Scientist: How does a small protein grip a stretch of β-sheet where greasy side chains lie among hydroxyls, amides and charges? That is the problem posed by this site on a DUF4468 domain-containing protein from Chryseobacterium.

The target sequence is: MKHLFSLLVFLTGIFMTTAQTKEETITWLKEKLKAYGQNAVRATNVTLKSIDECNIVVNYTSSSKDKMGKIQNIRFQEILPTNIDRIVRSDESFPGHFVYREEAVVTTLVEDGYFINKSRTSSLRLNEESVSIPEVEKAIKHLATFCRKK

The starting minibinder is: SLDDVRVKLIGVEATEEDGITTTTFTFEDEDGVEHSRAKERDSADEHLANENAIDAFFDIKNEVAQ

Predicted starting complex, target first:
Amino acid sequence: MKHLFSLLVFLTGIFMTTAQTKEETITWLKEKLKAYGQNAVRATNVTLKSIDECNIVVNYTSSSKDKMGKIQNIRFQEILPTNIDRIVRSDESFPGHFVYREEAVVTTLVEDGYFINKSRTSSLRLNEESVSIPEVEKAIKHLATFCRKK
Amino acid sequence: SLDDVRVKLIGVEATEEDGITTTTFTFEDEDGVEHSRAKERDSADEHLANENAIDAFFDIKNEVAQ
């Protein structure tokens, strides 16, 4: 009887910690982040360039038309640290944007890496019709626990 | 072409008055000449900060290309 009771207590202890690995979280996020920028008005050709425990890197094209009708198409890279504060919810004014406590979102040119801007918010947003914002937020925050830099 | 015009961001300065944030972006062209543009947003609309930077970037490229 003592051995059976000890075994039961041991099995209960095993129950306490089942968390996704870093790799499982990245794999899940690669699929869900297809919703990032999916319905953007001012950006096209949105692609996830890379994701690790510290950074999500997204490339996109933006264009502008001058008064003479000339169109410029420029490729930008957005670096989104995984240490997000929150993702804006569906009942707020601008749902699906990533928000940070500091100006942590860096935008550069893809061609030569020139710095363009730093912001507290992501340039694009999750399409809330394609993914659960709370689930994506939780996964990114979980991924960030593996990052040893801030 | 406009794609060949290169400018580099060298300064960002933001001021706020009456709930409006005005951000001045300063770019340097290939000849070392500085060009600036100011963009306004509602201070609550933080999600527009990058759009303003990108718009200023395009405005300056158009100006330099003349």

Colleague: It has to cover nonpolar surface while offering partners to any polar groups it takes out of water. The structures and binding outcomes here are all computed by a model, not measured. Each mutant is compared with the template, the best design so far.

Scientist: What does Lys8→Gln + Phe58→Arg do, in the binder's first strand and its helix?

Colleague: Predicted affinity is far lower. Lys8 only grazes the target's Tyr114, but Phe58 lies across the target's Ser62, Ser63, Ser64, Gln72, Ile74 and Phe76. The mutant has no reliable placement. A charge probably suits that partly greasy patch poorly, though the two mutations aren't separated.

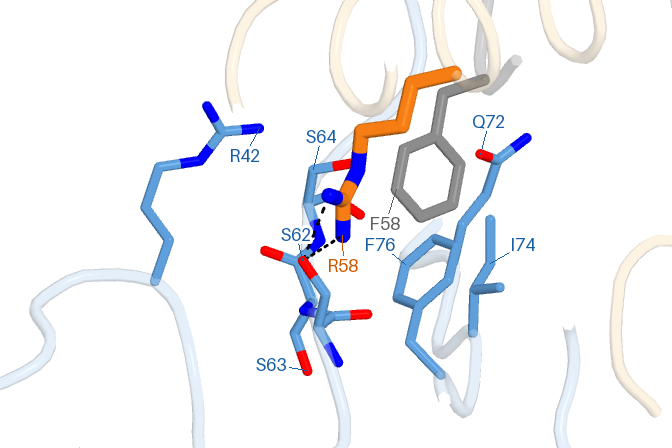
Phe58→Arg, with the old side chain gray, the new one orange, and target residues Arg42, Ser62, Ser63, Ser64, Gln72, Ile74 and Phe76 blue. The close-ups each come from a single predicted structure, whose polar contacts are dashed; the description keeps to bonds found in a majority of the models.

Scientist: And His47→Tyr, near the start of the helix?

Colleague: The modelled interface improves, and this becomes the template. Histidine rests against the target's Phe94 and His97; tyrosine keeps both and also reaches its Thr121. A larger ring plausibly covers these aromatic neighbours better.

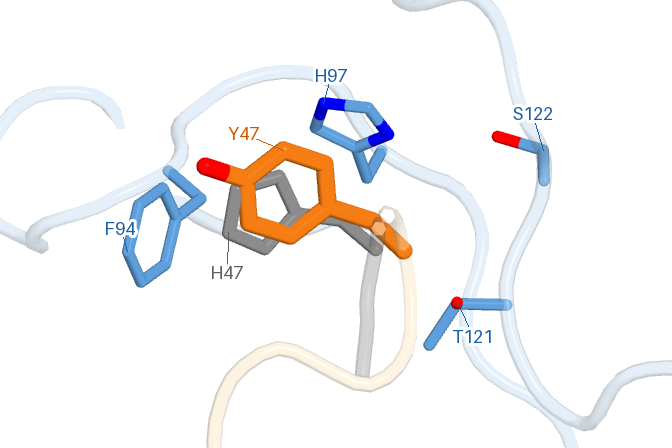
His47→Tyr beside target residues Phe94, His97, Thr121 and Ser122.

Scientist: What about Leu2→Asp + Tyr47→Glu + Phe57→Leu + Asn62→Arg?

Colleague: That mutant is much less likely to bind, by the model. In the template, Leu2 in the opening loop touches target Gln72, while on the helix Asn62 meets target Asp66 and Phe57 covers the target's Ile74, Phe76, Leu109 and Ile116. No dependable pose emerges. Losing the rings at 47 and 57 may matter, but the blame can't be divided.

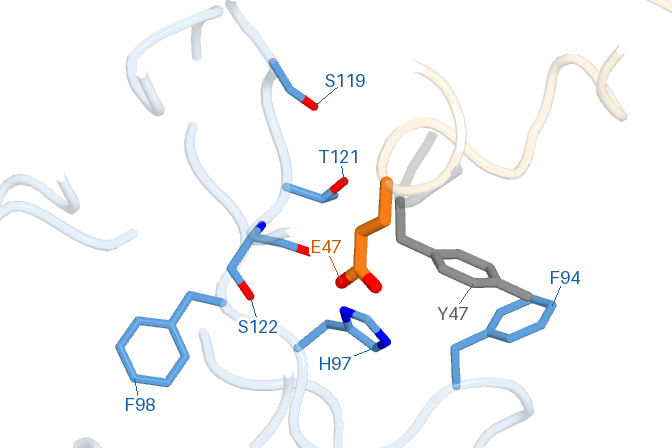
Tyr47→Glu laid onto the template's pose, near target residues including Phe94, His97 and Thr121.

Scientist: And Tyr47→Glu alone?

Colleague: It is computed to be strongly unfavorable. Glutamate still touches target Phe94 and makes a backbone hydrogen bond with target Thr121, but the contact with His97 goes. A flexible acid seems a poor substitute for a ring against the target's aromatic side chains.

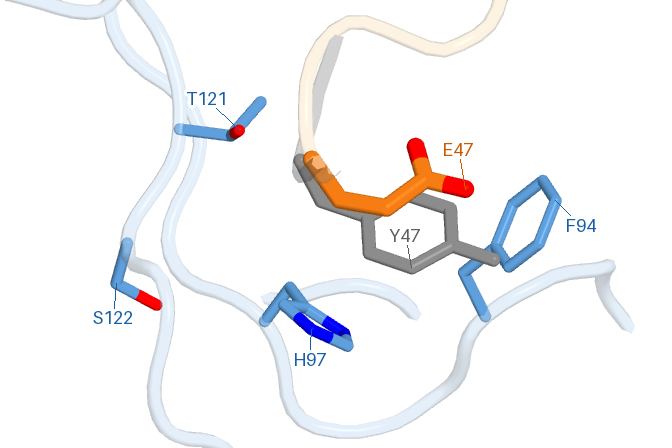
Tyr47→Glu with target residues Phe94, His97, Thr121 and Ser122.

Scientist: How does Asp3→Met + Asn50→Leu + Ala53→Asn + Phe57→Lys fare?

Colleague: Predicted affinity drops steeply, and the model can't settle on a placement. In the template, loop residue Asp3 skims the target's Asn73 and Ile74. On the helix, Ala53 sits against target Asn117, and Asn50 hydrogen-bonds to the target's Tyr60, Thr107 and Ser123. Leucine's side chain can't make those bonds, and lysine at 57 would bring charge to a hydrophobic patch. Either could contribute.

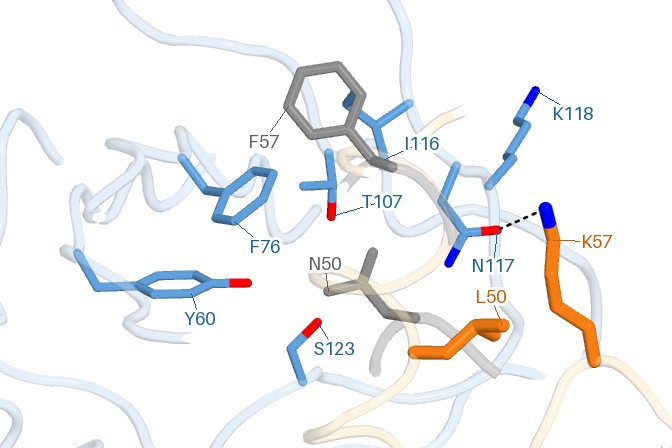
Asn50→Leu + Phe57→Lys among target residues including Tyr60, Phe76, Thr107, Ile116 and Ser123.

Scientist: What happens with Leu9→Met + Ala53→Tyr?

Colleague: The pair is expected to hurt badly. Leu9, in the first strand, leans on target Phe115 and has a backbone hydrogen bond to target Tyr114. Tyrosine may be too bulky where Ala53 meets target Asn117, but with two mutations and no trustworthy pose, that is a guess.

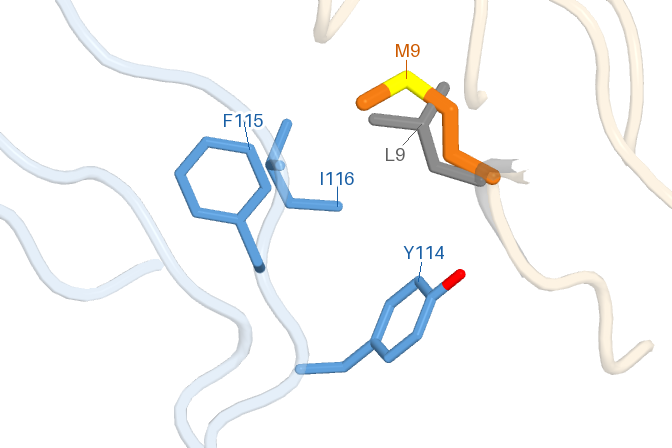
Leu9→Met laid onto the template's pose, beside target residues Tyr114, Phe115 and Ile116.

Scientist: And Tyr47→Asp + Asn62→Arg, at opposite ends of the helix?

Colleague: Binding is far less likely, by the model, which finds no convincing arrangement. Aspartate removes the ring from the target's Phe94 and His97, echoing the glutamate result. Arginine might in principle pair with target Asp66, but its own effect is unknown.

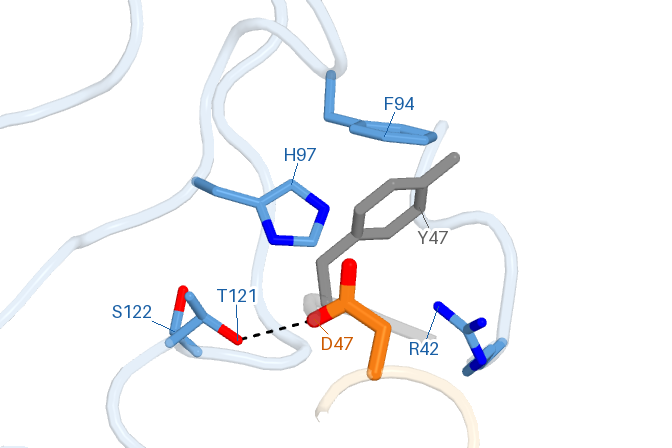
Tyr47→Asp with target residues Arg42, Phe94, His97, Thr121 and Ser122.

Scientist: What does Leu9→Phe do?

Colleague: Predicted affinity is lower, so the template keeps leucine. Phenylalanine retains the packing with target Phe115 and the backbone bond to target Tyr114, and binder Asp3 even gains a backbone hydrogen bond to target Gln72. The contacts don't explain the decline.

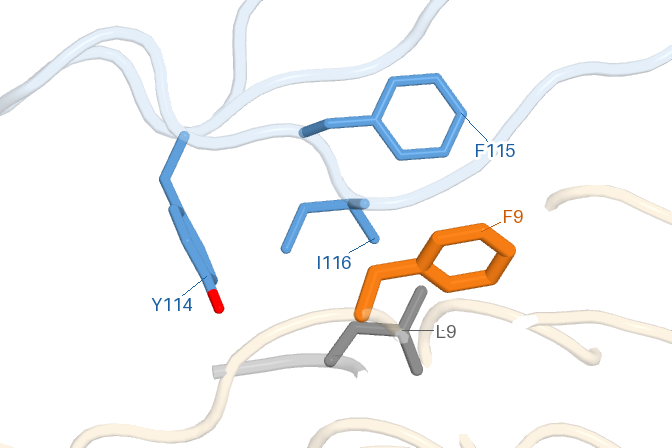
Leu9→Phe beside target residues Tyr114, Phe115 and Ile116.

Scientist: How about Leu2→Pro + Leu9→Phe + Phe25→Tyr + Glu51→Asp?

Colleague: Together they are computed to be favorable, and all four enter the template. Proline keeps the contact with target Gln72. Phe9 stays on target Phe115, without the backbone bond to Tyr114. Tyr25, in the second strand, just reaches target Asn117, where phenylalanine had no steady contact. On the helix, the shorter Asp51 preserves the salt bridge to target Arg42. Proline might stiffen the loop, but no single mutation can take the credit, and Leu9→Phe alone is predicted to hurt.

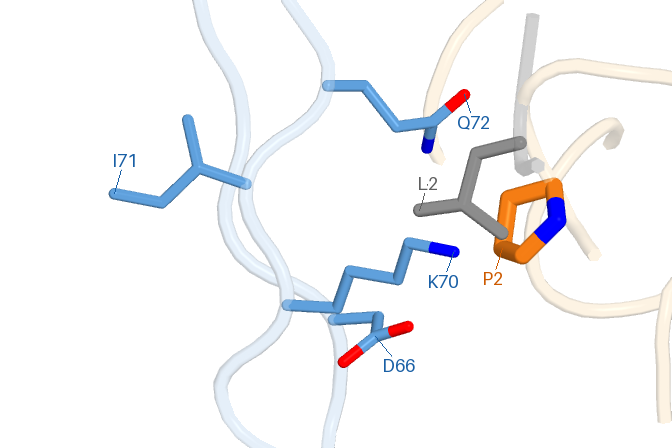
Leu2→Pro near target residues Asp66, Lys70, Ile71 and Gln72.

Scientist: And Lys61→Met, late in the helix?

Colleague: The modelled interface deteriorates sharply. Lysine only brushes the target's Gln72 and Ile74. Methionine settles against Ile74, but binder Phe58 loses its contact with Gln72. The new packing may disturb its neighbour, though that seems a small change for so large an effect.

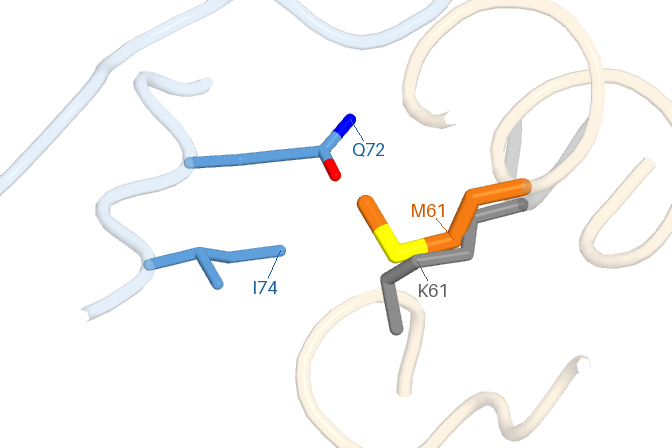
Lys61→Met with target residues Gln72 and Ile74.

Scientist: What comes of Ile10→Val + Ser43→Ala, in the first strand and a loop?

Colleague: This mutant is more likely to bind, by the model, and becomes the template. Neither position has a steady contact with the target before or after, so the interface offers no explanation. An effect on the binder's own fold is possible.

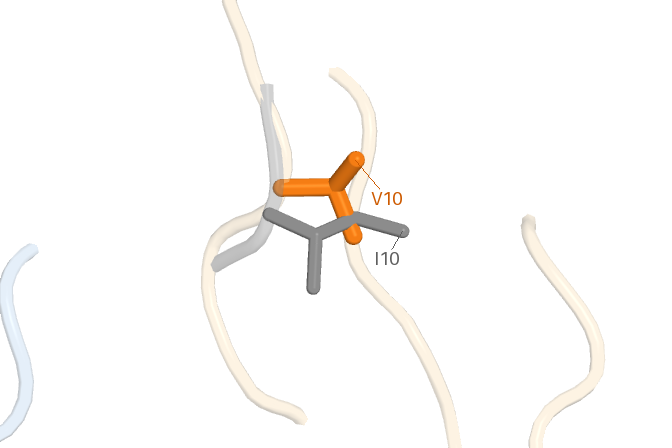
Ile10→Val, with no target residue close enough to be drawn.

Scientist: What about Asn50→Asp?

Colleague: It is expected to hurt a great deal. Asparagine hydrogen-bonds to the target's Tyr60, Thr107 and Ser123. Aspartate keeps Ser123 and picks up Asn117, but loses Tyr60 and Thr107 and sits close to the target's Glu78. The shape hardly changes, so charge repulsion and the loss of the amide's hydrogen-bond donor are the likely causes.

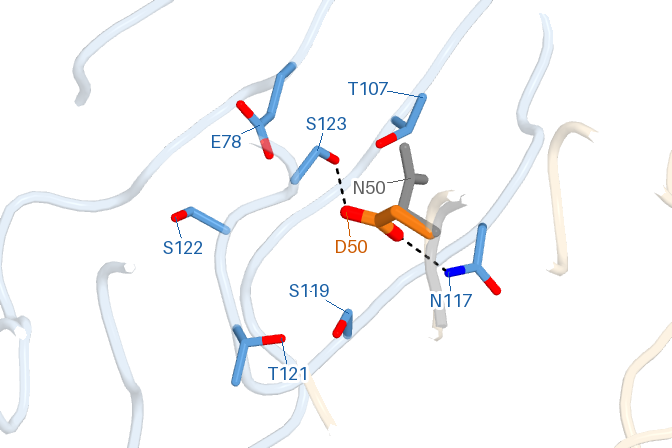
Asn50→Asp among target residues including Glu78, Thr107, Asn117 and Ser123.

Scientist: And Asn50→Ile + Phe58→Leu?

Colleague: Predicted affinity is much lower, and the binder's position becomes uncertain. Isoleucine can't reproduce Asn50's side-chain hydrogen bonds, and leucine offers less surface than Phe58 spreads over the target's strands. Both are plausible costs.

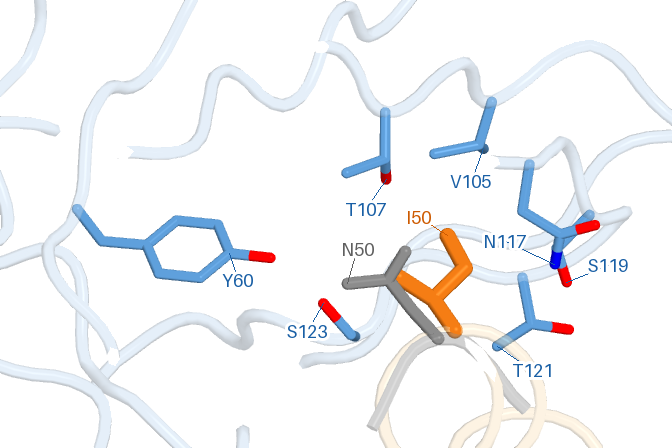
Asn50→Ile among target residues including Tyr60, Thr107, Asn117 and Ser123.

Scientist: How does Arg6→Leu + Asp45→Asn + Tyr47→Val + Asp55→Leu turn out?

Colleague: The combination is computed to be highly unfavorable, with no credible pose. It removes the charges behind the salt bridges from loop residue Arg6 to the target's Glu111 and Asp112, and from helix residue Asp55 to target Arg42. It also alters loop residue Asp45 and removes Tyr47's ring, both of which lie against target Phe94. Any of these could matter.

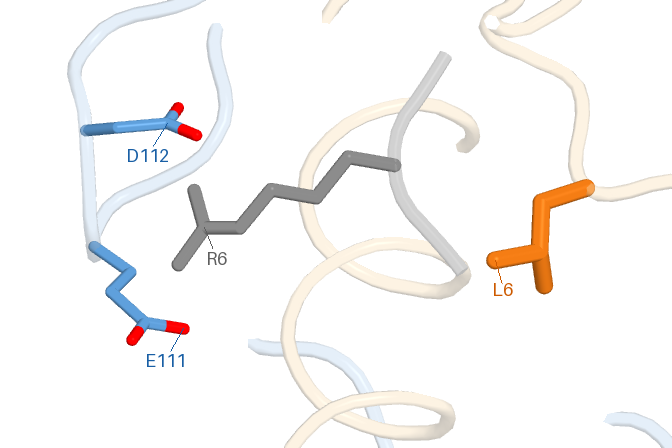
Arg6→Leu laid onto the template's pose, beside target residues Glu111 and Asp112.

Scientist: What of Val7→Ala + Phe9→Leu + Tyr47→Glu + Asn62→Asp?

Colleague: The model makes this mutant far less likely to bind and can't place it reliably. Loop residue Val7 hardly reaches target Tyr114, and Phe9 rests on target Phe115. Asn62 hydrogen-bonds to target Gln72 and touches target Asp66, which could repel an aspartate. Tyr47→Glu, damaging alone in an earlier template, may be explanation enough.

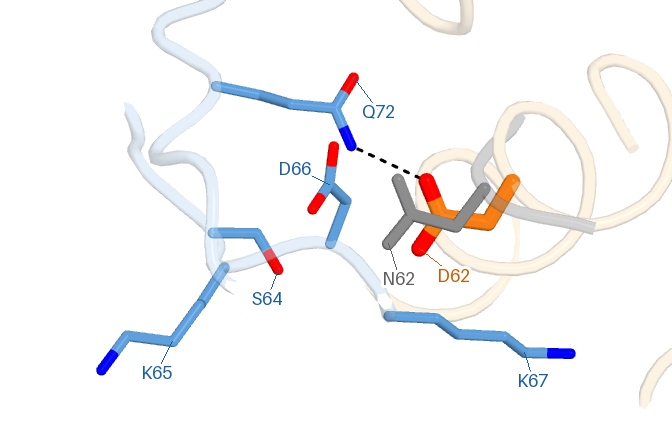
Asn62→Asp near target residues Ser64, Lys65, Asp66, Lys67 and Gln72.

Scientist: And Phe9→His + Tyr47→Asp + Asp51→Asn + Phe57→Ala?

Colleague: Predicted affinity falls a long way, with no well-defined complex. Position 9 becomes more polar beside target Phe115, position 51 loses the charge that pairs with target Arg42, and the rings at 47 and 57 disappear. The losses probably add up, though their shares are unknown.

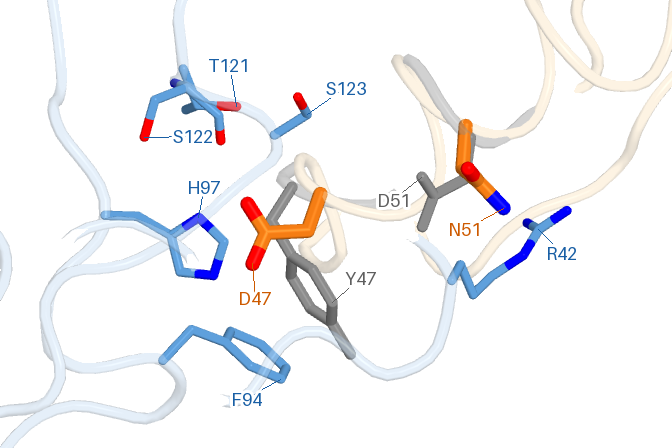
Tyr47→Asp + Asp51→Asn laid onto the template's pose, near target residues including Arg42, Phe94 and His97.

Scientist: Which design comes out best overall?

Colleague: The one carrying Leu2→Pro + Leu9→Phe + Ile10→Val + Phe25→Tyr + Ser43→Ala + His47→Tyr + Glu51→Asp. Its predicted affinity is far higher than the starting design's, and its interface is modelled with confidence.

Its sequence is: SPDDVRVKFVGVEATEEDGITTTTYTFEDEDGVEHSRAKERDAADEYLANDNAIDAFFDIKNEVAQ

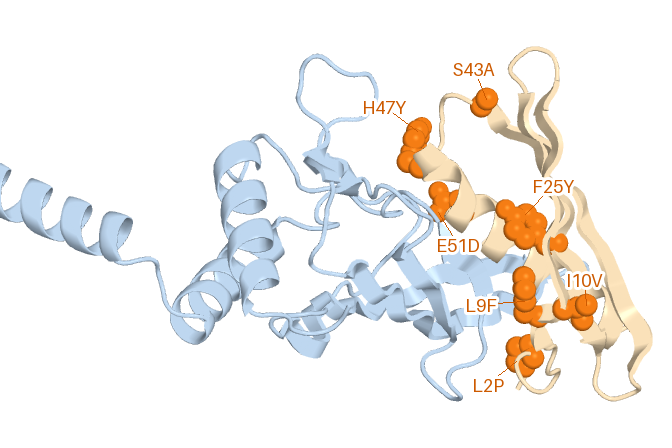
The whole final complex, with the target pale blue, the binder pale orange and side chains that differ from the start as orange spheres.

Scientist: So what does this target want from a binder?

Colleague: The predictions favor a helix with rings on either side of a neutral hydrogen-bonding residue. The clearest evidence is for tyrosine at 47, against the target's Phe94 and His97, and asparagine at 50, among its Tyr60, Thr107 and Ser123. Binder Ile54, Phe57 and Phe58 cover the hydrophobic patch around target Phe76. Acids at 51 and 55 pair with target Arg42, and binder Arg6 with the target's Glu111 and Asp112. Support for that packing and those salt bridges is less direct, since Ile54 is never mutated and the others change only in combinations.

The predictions argue against acids at 47 or 50 and methionine in place of Lys61. More tentatively, they also disfavor bulk at 53, a nonpolar residue at 50, and smaller or charged side chains at 57 and 58.